Scientist: The site includes a leucine at the very tip of the target's chain. The target is UPF0122 protein GXY10_01410, from Bacillota, or possibly one domain of it.

Target: MNKLDKLEISLLNDYYGSLLTVYQADLIRLYYDDDLSLSEIADIKNITRQAALDVINRGTLKLKEFESKLHLAVKSQSIRKEIQVLMASCDIETSKKLENILRIVDEL

Starting minibinder: SPPRGDESIEEYQERIKGIIQRAQAAAAETLESDALAYEVGAILGDPEEFPELPEFFERAMREVAARRQ

This is the structural model for those sequences.
């Protein structure tokens, strides 16, 4: 699993994890955010490695399905990116004001 | 920022709409250039457009429930 896949799933879990069971979201966090191995997760949860993998895979598919239909992560990131581009062409005083606006946008 | 555990879809819609409206207000109030404030407003988009996402959430939730664990 490469770094891009981990960052993508971690981000999707931030946006859609509340639409999963608490258990699914927790195992995804342990695996993708905390970088625990399946064996470590299995030991912590007192389950088999295959059971942990099944939960994680099922939850990950749901996260991808939600994003494919809702596009919330891409849309929010697009807003952030466009404002950051404006900041690069502004003086420091204006950039600080845009940064404050970005902090509001980050609540999305 | 996903729906919270006790938040209804309508409450989620209003929270997202409110965030966009607050960002638009901050741009209008603090940016001295009208052109820049307009550009930021255009980037943020129509707050009502974000509420259309909750309709997708409702449909997605029904699909998840229908796939019963």
């Amino acid at each position: 699993m490469n770094k891009l896949d981990k960052l993508e799933i971690s981000l999707l879990n931030d946006y859609y994890g509340s639409l999963l069971t608490v258990y699914q979201a927790d195992l995804i966090r342990l695996y993708y955010d905390d970088d625990l191995s399946l064996s470590e997760i299995a030991d912590i949860k007192n389950i088999t490695r295959q059971a942990a993998l099944d939960v994680i895979n099922r939850g990950t598919l749901k996260l991808k399905e939600f994003e494919s239909k809702l596009h919330l992560a891409v849309k929010s990131q697009s807003i952030r990116k466009e404002i950051q581009v404006l900041m690069a062409s502004c003086d420091i005083e204006t950039s600080k004001k845009l940064e404050n606006i970005l902090r509001i946008v980050d609540e999305l | 920022s996903p729906p919270r555990g006790d938040e209804s879809i309508e409450e989620y819609q209003e929270r997202i709409k409110g965030i966009i409206q607050r960002a638009q207000a901050a741009a209008a109030e603090t940016l001295e250039s009208d052109a820049l404030a307009y550009e930021v407003g255009a980037i943020l988009g129509d707050p009502e457009e974000f509420p259309e996402l909750p309709e997708f959430f409702e449909r997605a939730m029904r699909e998840v429930a229908a796939r019963r664990q």

Colleague: That leucine is Leu108. All structures and outcomes here are computed, with predictions scored at the interface and nothing measured. Mutations are always in the binder.

Scientist: What happens with methionine in place of Ala23, serine in place of Glu49 and valine in place of Arg67?

Colleague: Predicted binding is far weaker. Ala23 rests against target Ile104. Methionine also reaches Ile101 and Val105, but binder Ile19 and Arg22 lose their packing against Ile104, suggesting crowding. The other positions make no steady contact.

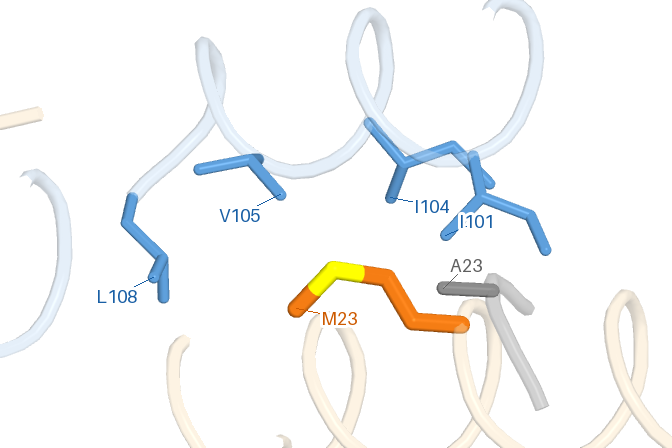
Methionine in place of Ala23 near target Ile101, Ile104 and Val105, with the old side chain gray, the new orange and target residues blue. Here and below, any dashes link polar atoms that lie close in one sampled model; the text counts only contacts that most of the models share.

Scientist: And serine in place of Pro3, tyrosine in place of Ile19 and tyrosine in place of Leu31?

Colleague: Far inferior by the score, with no reliable placement of the binder. Originally, Pro3's backbone bonds to target Ser18, Ile19 meets Ile104 and Leu108, and Leu31 meets Leu98 and Ile101. Tyrosines may be too bulky for those hydrophobic patches.

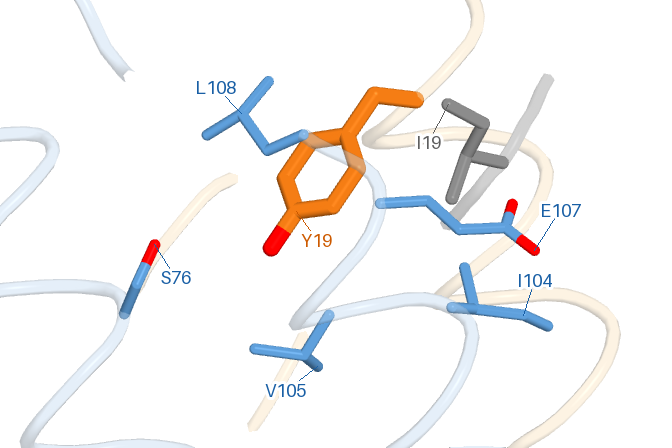
Tyrosine in place of Ile19, near target Ile104, Glu107 and Leu108.

Scientist: What about leucine in place of Ala26, histidine in place of Pro47 and glutamate in place of Ala60?

Colleague: That comes out ahead in the prediction and becomes the running best. Leucine covers target Asn100, Ile101 and Ile104, where alanine hardly reached. His47 adds packing against Lys75 and Ile79 and a backbone hydrogen bond to Lys75, while Glu60 forms a salt bridge with Lys62. Any of these could contribute.

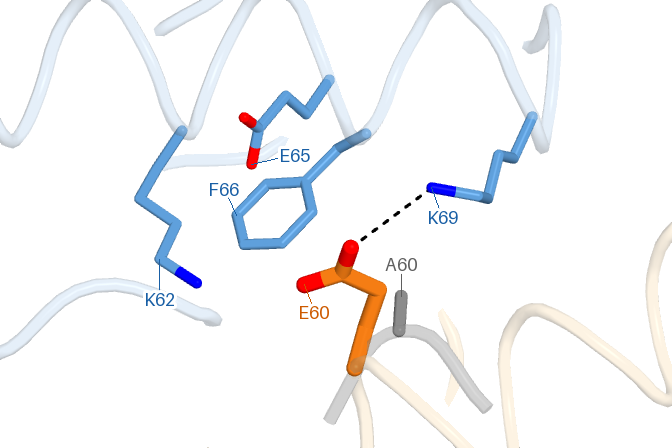
Glutamate in place of Ala60, near target Lys62, Glu65 and Phe66.

Scientist: From there, aspartate in place of Glu39, phenylalanine in place of Ile43 and glutamine in place of Phe50?

Colleague: It falls far behind in the prediction. The binder shifts: position 39 leaves target Leu86, position 43 trades Glu82 for Lys75, and position 50 gives up Leu70, Leu72 and Lys75 for a hydrogen bond to Lys69's backbone. The lost nonpolar packing probably costs more than that bond returns.

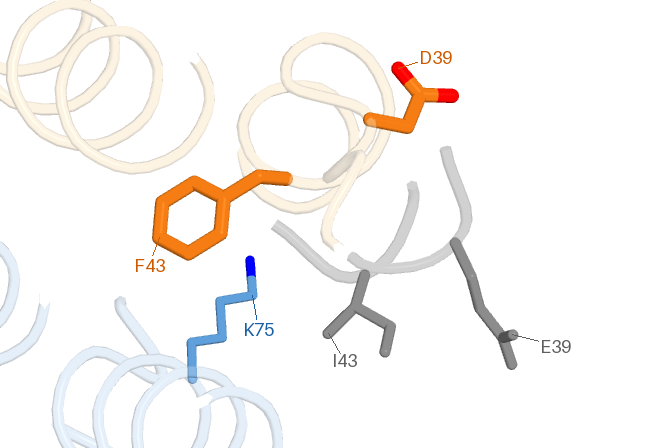
Phenylalanine in place of Ile43 and aspartate in place of Glu39, with target Lys75 and the old binder overlaid on the new pose.

Scientist: Arginine in place of His47, with glutamine in place of Glu60?

Colleague: Predicted binding is weaker. Arginine only grazes target Lys75, losing histidine's packing and backbone bond, perhaps through charge repulsion. Neutral glutamine loses the salt bridge to Lys62.

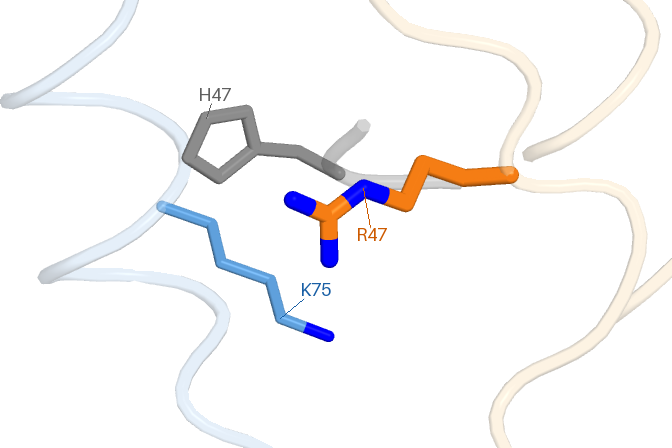
Arginine in place of His47 beside target Lys75, with the old binder overlaid on the new pose.

Scientist: How about glutamine in place of Leu44, aspartate in place of Glu52 and lysine in place of Glu60?

Colleague: By the score it is far inferior, and its pose is uncertain. Leu44 had met target Ile79, and Glu52 had met Lys69. A polar group at the hydrophobic contact could hurt, as could a positive charge facing Lys62.

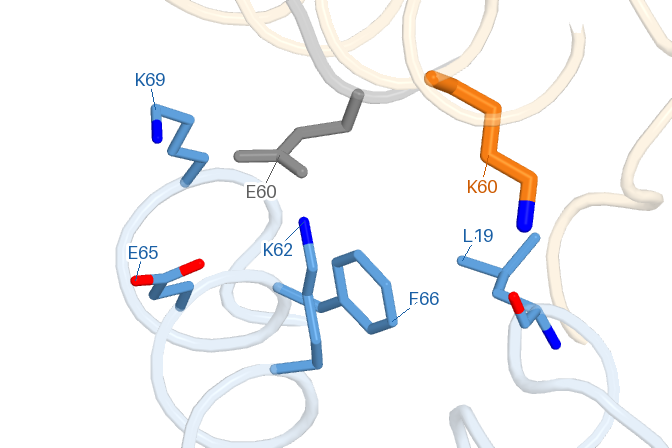
Lysine in place of Glu60, overlaid on the earlier pose near target Lys62, Glu65 and Lys69.

Scientist: Arginine in place of Pro2, threonine in place of Ile43 and leucine in place of Phe56?

Colleague: This step comes out behind in the prediction. As the pose moves, position 2 loses target Tyr16 and Leu19, and position 56 loses Leu19, Phe66 and Leu70, plausibly leaving hydrophobic surface uncovered. Threonine keeps the Glu82 contact.

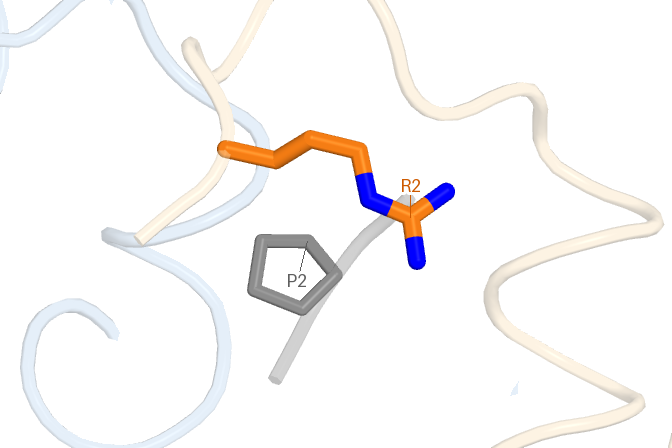
Arginine in place of Pro2, with the old binder overlaid on the new pose and no target residue close enough to draw.

Scientist: What of phenylalanine in place of Tyr12, phenylalanine in place of Glu48 and leucine in place of Glu52?

Colleague: Predicted binding is stronger, giving a new running best. Tyr12 only brushed target Leu72, whereas Phe12 nestles among Tyr16, Leu19, Leu70 and Leu72. Position 48, previously without steady contact, meets Leu72, Lys75 and Ile79, while position 52 leaves Lys69. Nonpolar rings seem to suit this leucine-rich surface. The binder also shifts, pairing its backbone at Asp6 and Glu7 with that of target Ser18.

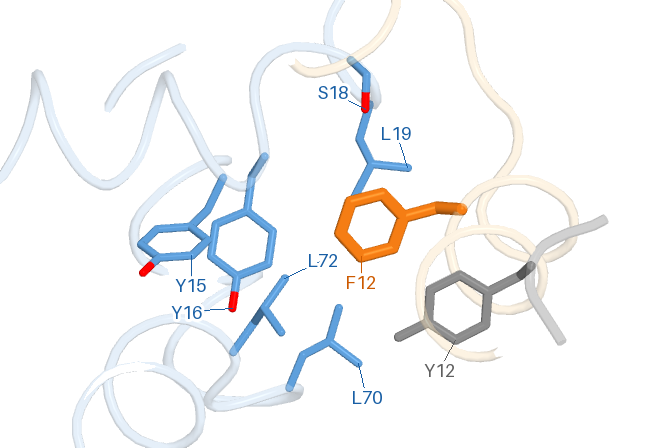
Phenylalanine in place of Tyr12 near target Tyr16, Leu19, Leu70 and Leu72, with the old binder overlaid on the new pose.

Scientist: Then leucine in place of Phe12 and tyrosine in place of His47?

Colleague: Essentially level by the score, so the running best stays. Leucine keeps target Tyr16 and Leu19 but loses Leu70 and Leu72. Tyrosine preserves histidine's hydrogen bonds to Lys75 and Glu82 and adds packing against Ser78 and Glu82. The mutations may offset each other, or both matter little.

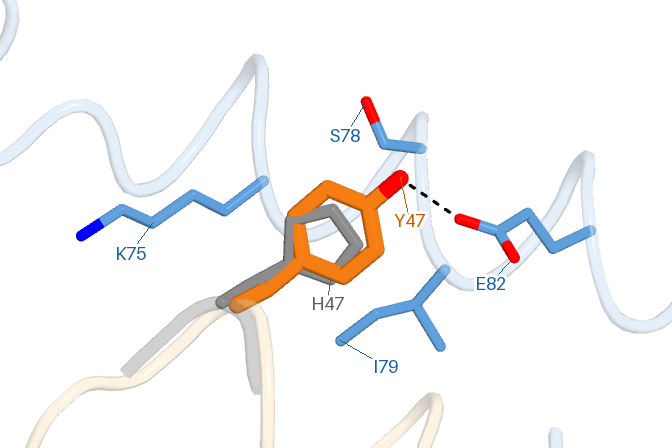
Tyrosine in place of His47, near target Lys75, Ser78, Ile79 and Glu82.

Scientist: Asparagine in place of Gln13 and isoleucine in place of Leu36?

Colleague: Predicted binding is about unchanged, and neither is kept. Both swaps are conservative and peripheral: position 13 loses a faint contact with target Leu70, and position 36 still just skims Cys90 and Thr94.

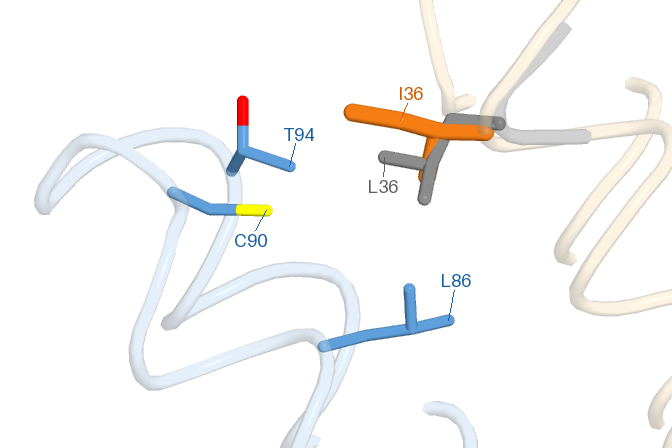
Isoleucine in place of Leu36, near target Leu86, Cys90 and Thr94.

Scientist: Histidine in place of Gly5, leucine in place of Glu39 and isoleucine in place of Val40?

Colleague: The prediction puts that far behind. Histidine gains packing against target Val22, but the binder shifts, positions 39 and 43 lose Leu86, and position 40 loosens from Ile101. The binder's second helix appears to be unseated.

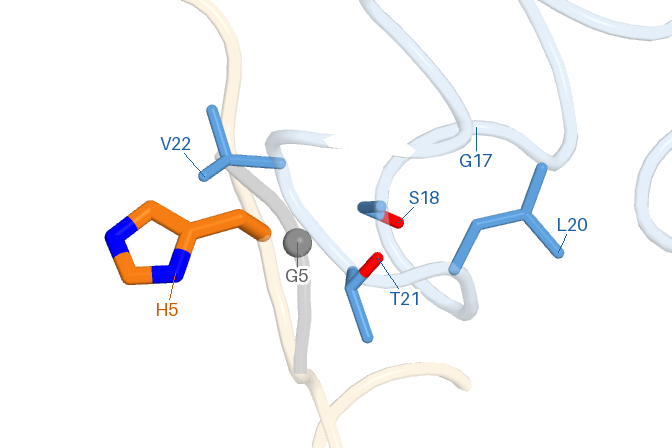
Histidine in place of Gly5, near target Ser18, Leu20 and Val22.

Scientist: Valine in place of Phe12, with phenylalanine in place of Leu44?

Colleague: Inferior by the score. Phe44 extends beyond target Ile101 to Ile79, Ile83 and Val105, but valine retains only Leu19, and binder Asp6 loses its backbone bond to Leu20. Valine may be too short here.

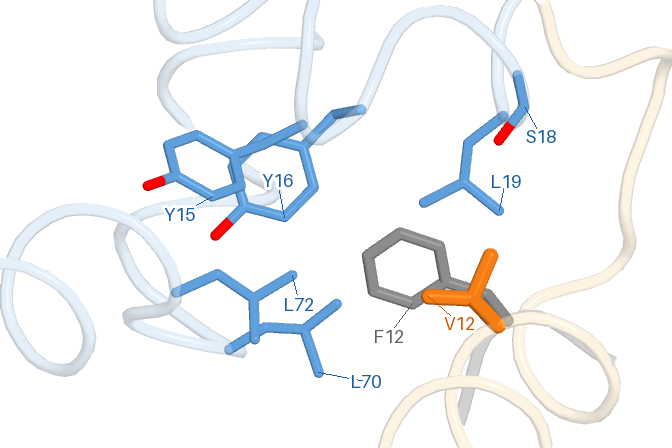
Valine in place of Phe12, near target Tyr16, Leu19, Leu70 and Leu72.

Scientist: Asparagine in place of Asp6 and glutamate in place of Leu36?

Colleague: Binding is predicted to be weaker. Asparagine keeps the backbone bonds to target Ser18 and Leu20, and position 36 only loses faint contacts with Leu86 and Cys90. The contacts don't clearly explain the drop.

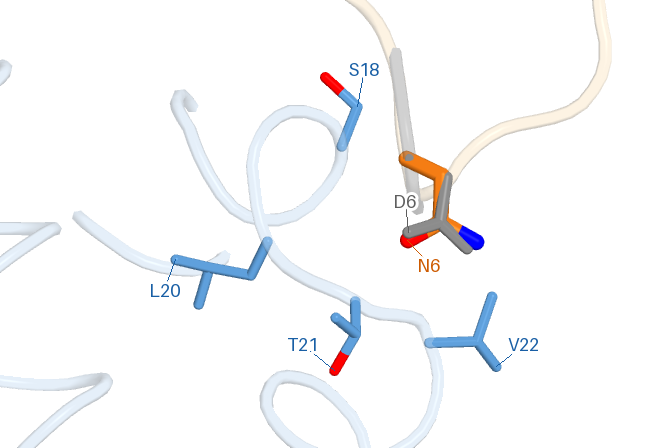
Asparagine in place of Asp6, near target Ser18 and Leu20.

Scientist: And glycine in place of Asp6, with leucine in place of Phe12?

Colleague: Superior by the score, so this becomes the running best. Glycine keeps both backbone bonds, and leucine again holds target Tyr16 and Leu19 without Leu70 or Leu72. No new contact explains the gain. Glycine's flexibility might ease backbone pairing, but neither mutation is tested alone.

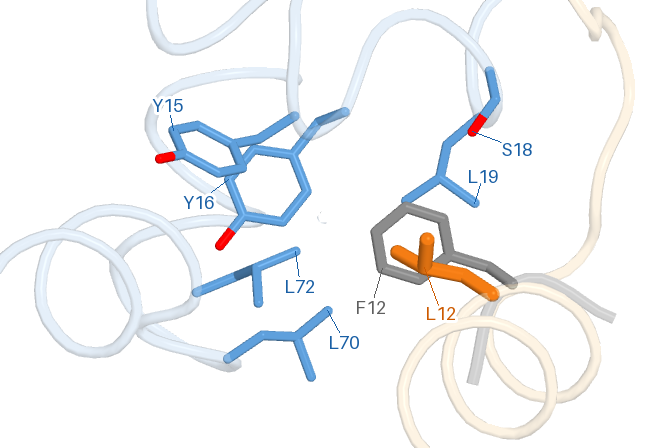
Leucine in place of Phe12, near target Tyr16, Leu19, Leu70 and Leu72.

Scientist: Aspartate in place of Glu7, valine in place of Leu12 and tyrosine in place of Leu36?

Colleague: It comes out behind in the prediction. Aspartate preserves the bonds to target Ser18, and tyrosine sits more closely against Cys90 and Thr94. Valine again loses Tyr16, a plausible cause.

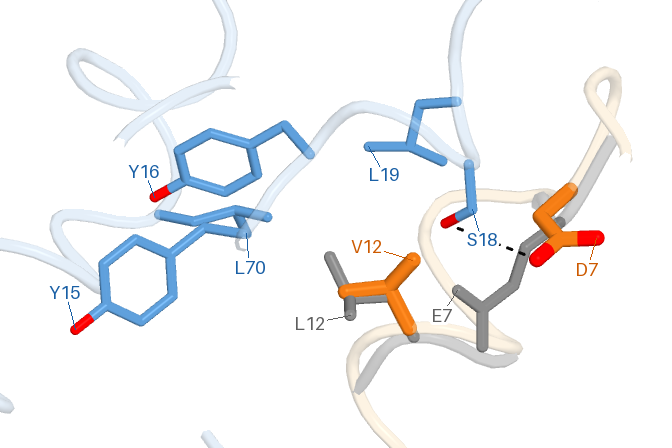
Aspartate in place of Glu7 and valine in place of Leu12, near target Tyr16, Ser18 and Leu19.

Scientist: Glutamate in place of Thr30, methionine in place of Glu39 and glutamate in place of His47?

Colleague: Predicted binding weakens. Position 30 keeps its backbone bond to target Lys97 but loses packing there, and methionine leaves Leu86. Glu47 gains a hydrogen bond to Ser78, yet faces Glu82 with a like charge where histidine had bonded, which probably repels.

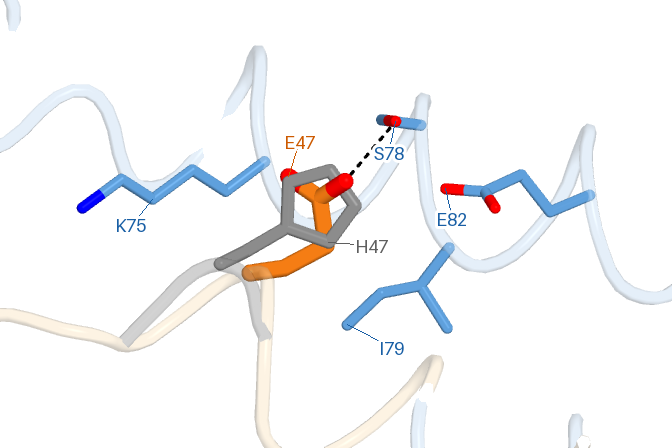
Glutamate in place of His47, near target Lys75, Ser78 and Glu82.

Scientist: Which design is best overall?

Colleague: The one carrying Gly6, Leu12, Leu26, His47, Phe48, Leu52 and Glu60. It is far superior to the start by the score, with a confidently predicted interface.

Final design: SPPRGGESIEELQERIKGIIQRAQALAAETLESDALAYEVGAILGDHFEFPLLPEFFEREMREVAARRQ

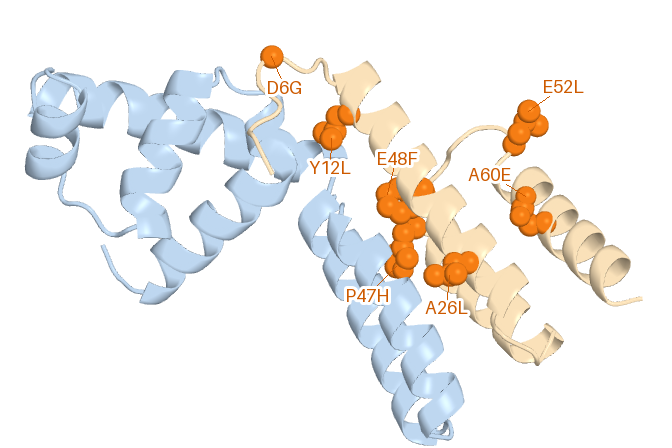
The final complex, with the target pale blue, the binder pale orange and side chains differing from the start as orange spheres.

Scientist: So what does this target want?

Colleague: The predictions favor well-fitted hydrophobic side chains. Binder Ile19, Ala23, Leu26 and Leu31 cover the target's last helix around Ile101 and Ile104, with Ile19 reaching Leu108. Ile43 and Phe48 cover Ile79, and leucine or phenylalanine at position 12 meets Tyr16 and Leu19.

Among polar contacts, they favor binder Gly6 and Glu7 pairing with the target's backbone around Ser18, and histidine or perhaps tyrosine at 47 linking Lys75 and Glu82. Binder Arg22 and Glu32 form salt bridges with target Glu107 and Lys97.

They disfavor extra bulk at binder positions 19, 23 and 31, valine at 12, arginine or glutamate at 47, and replacing Glu39 or Glu60. Since the mutations come in groups, each of these preferences remains an inference.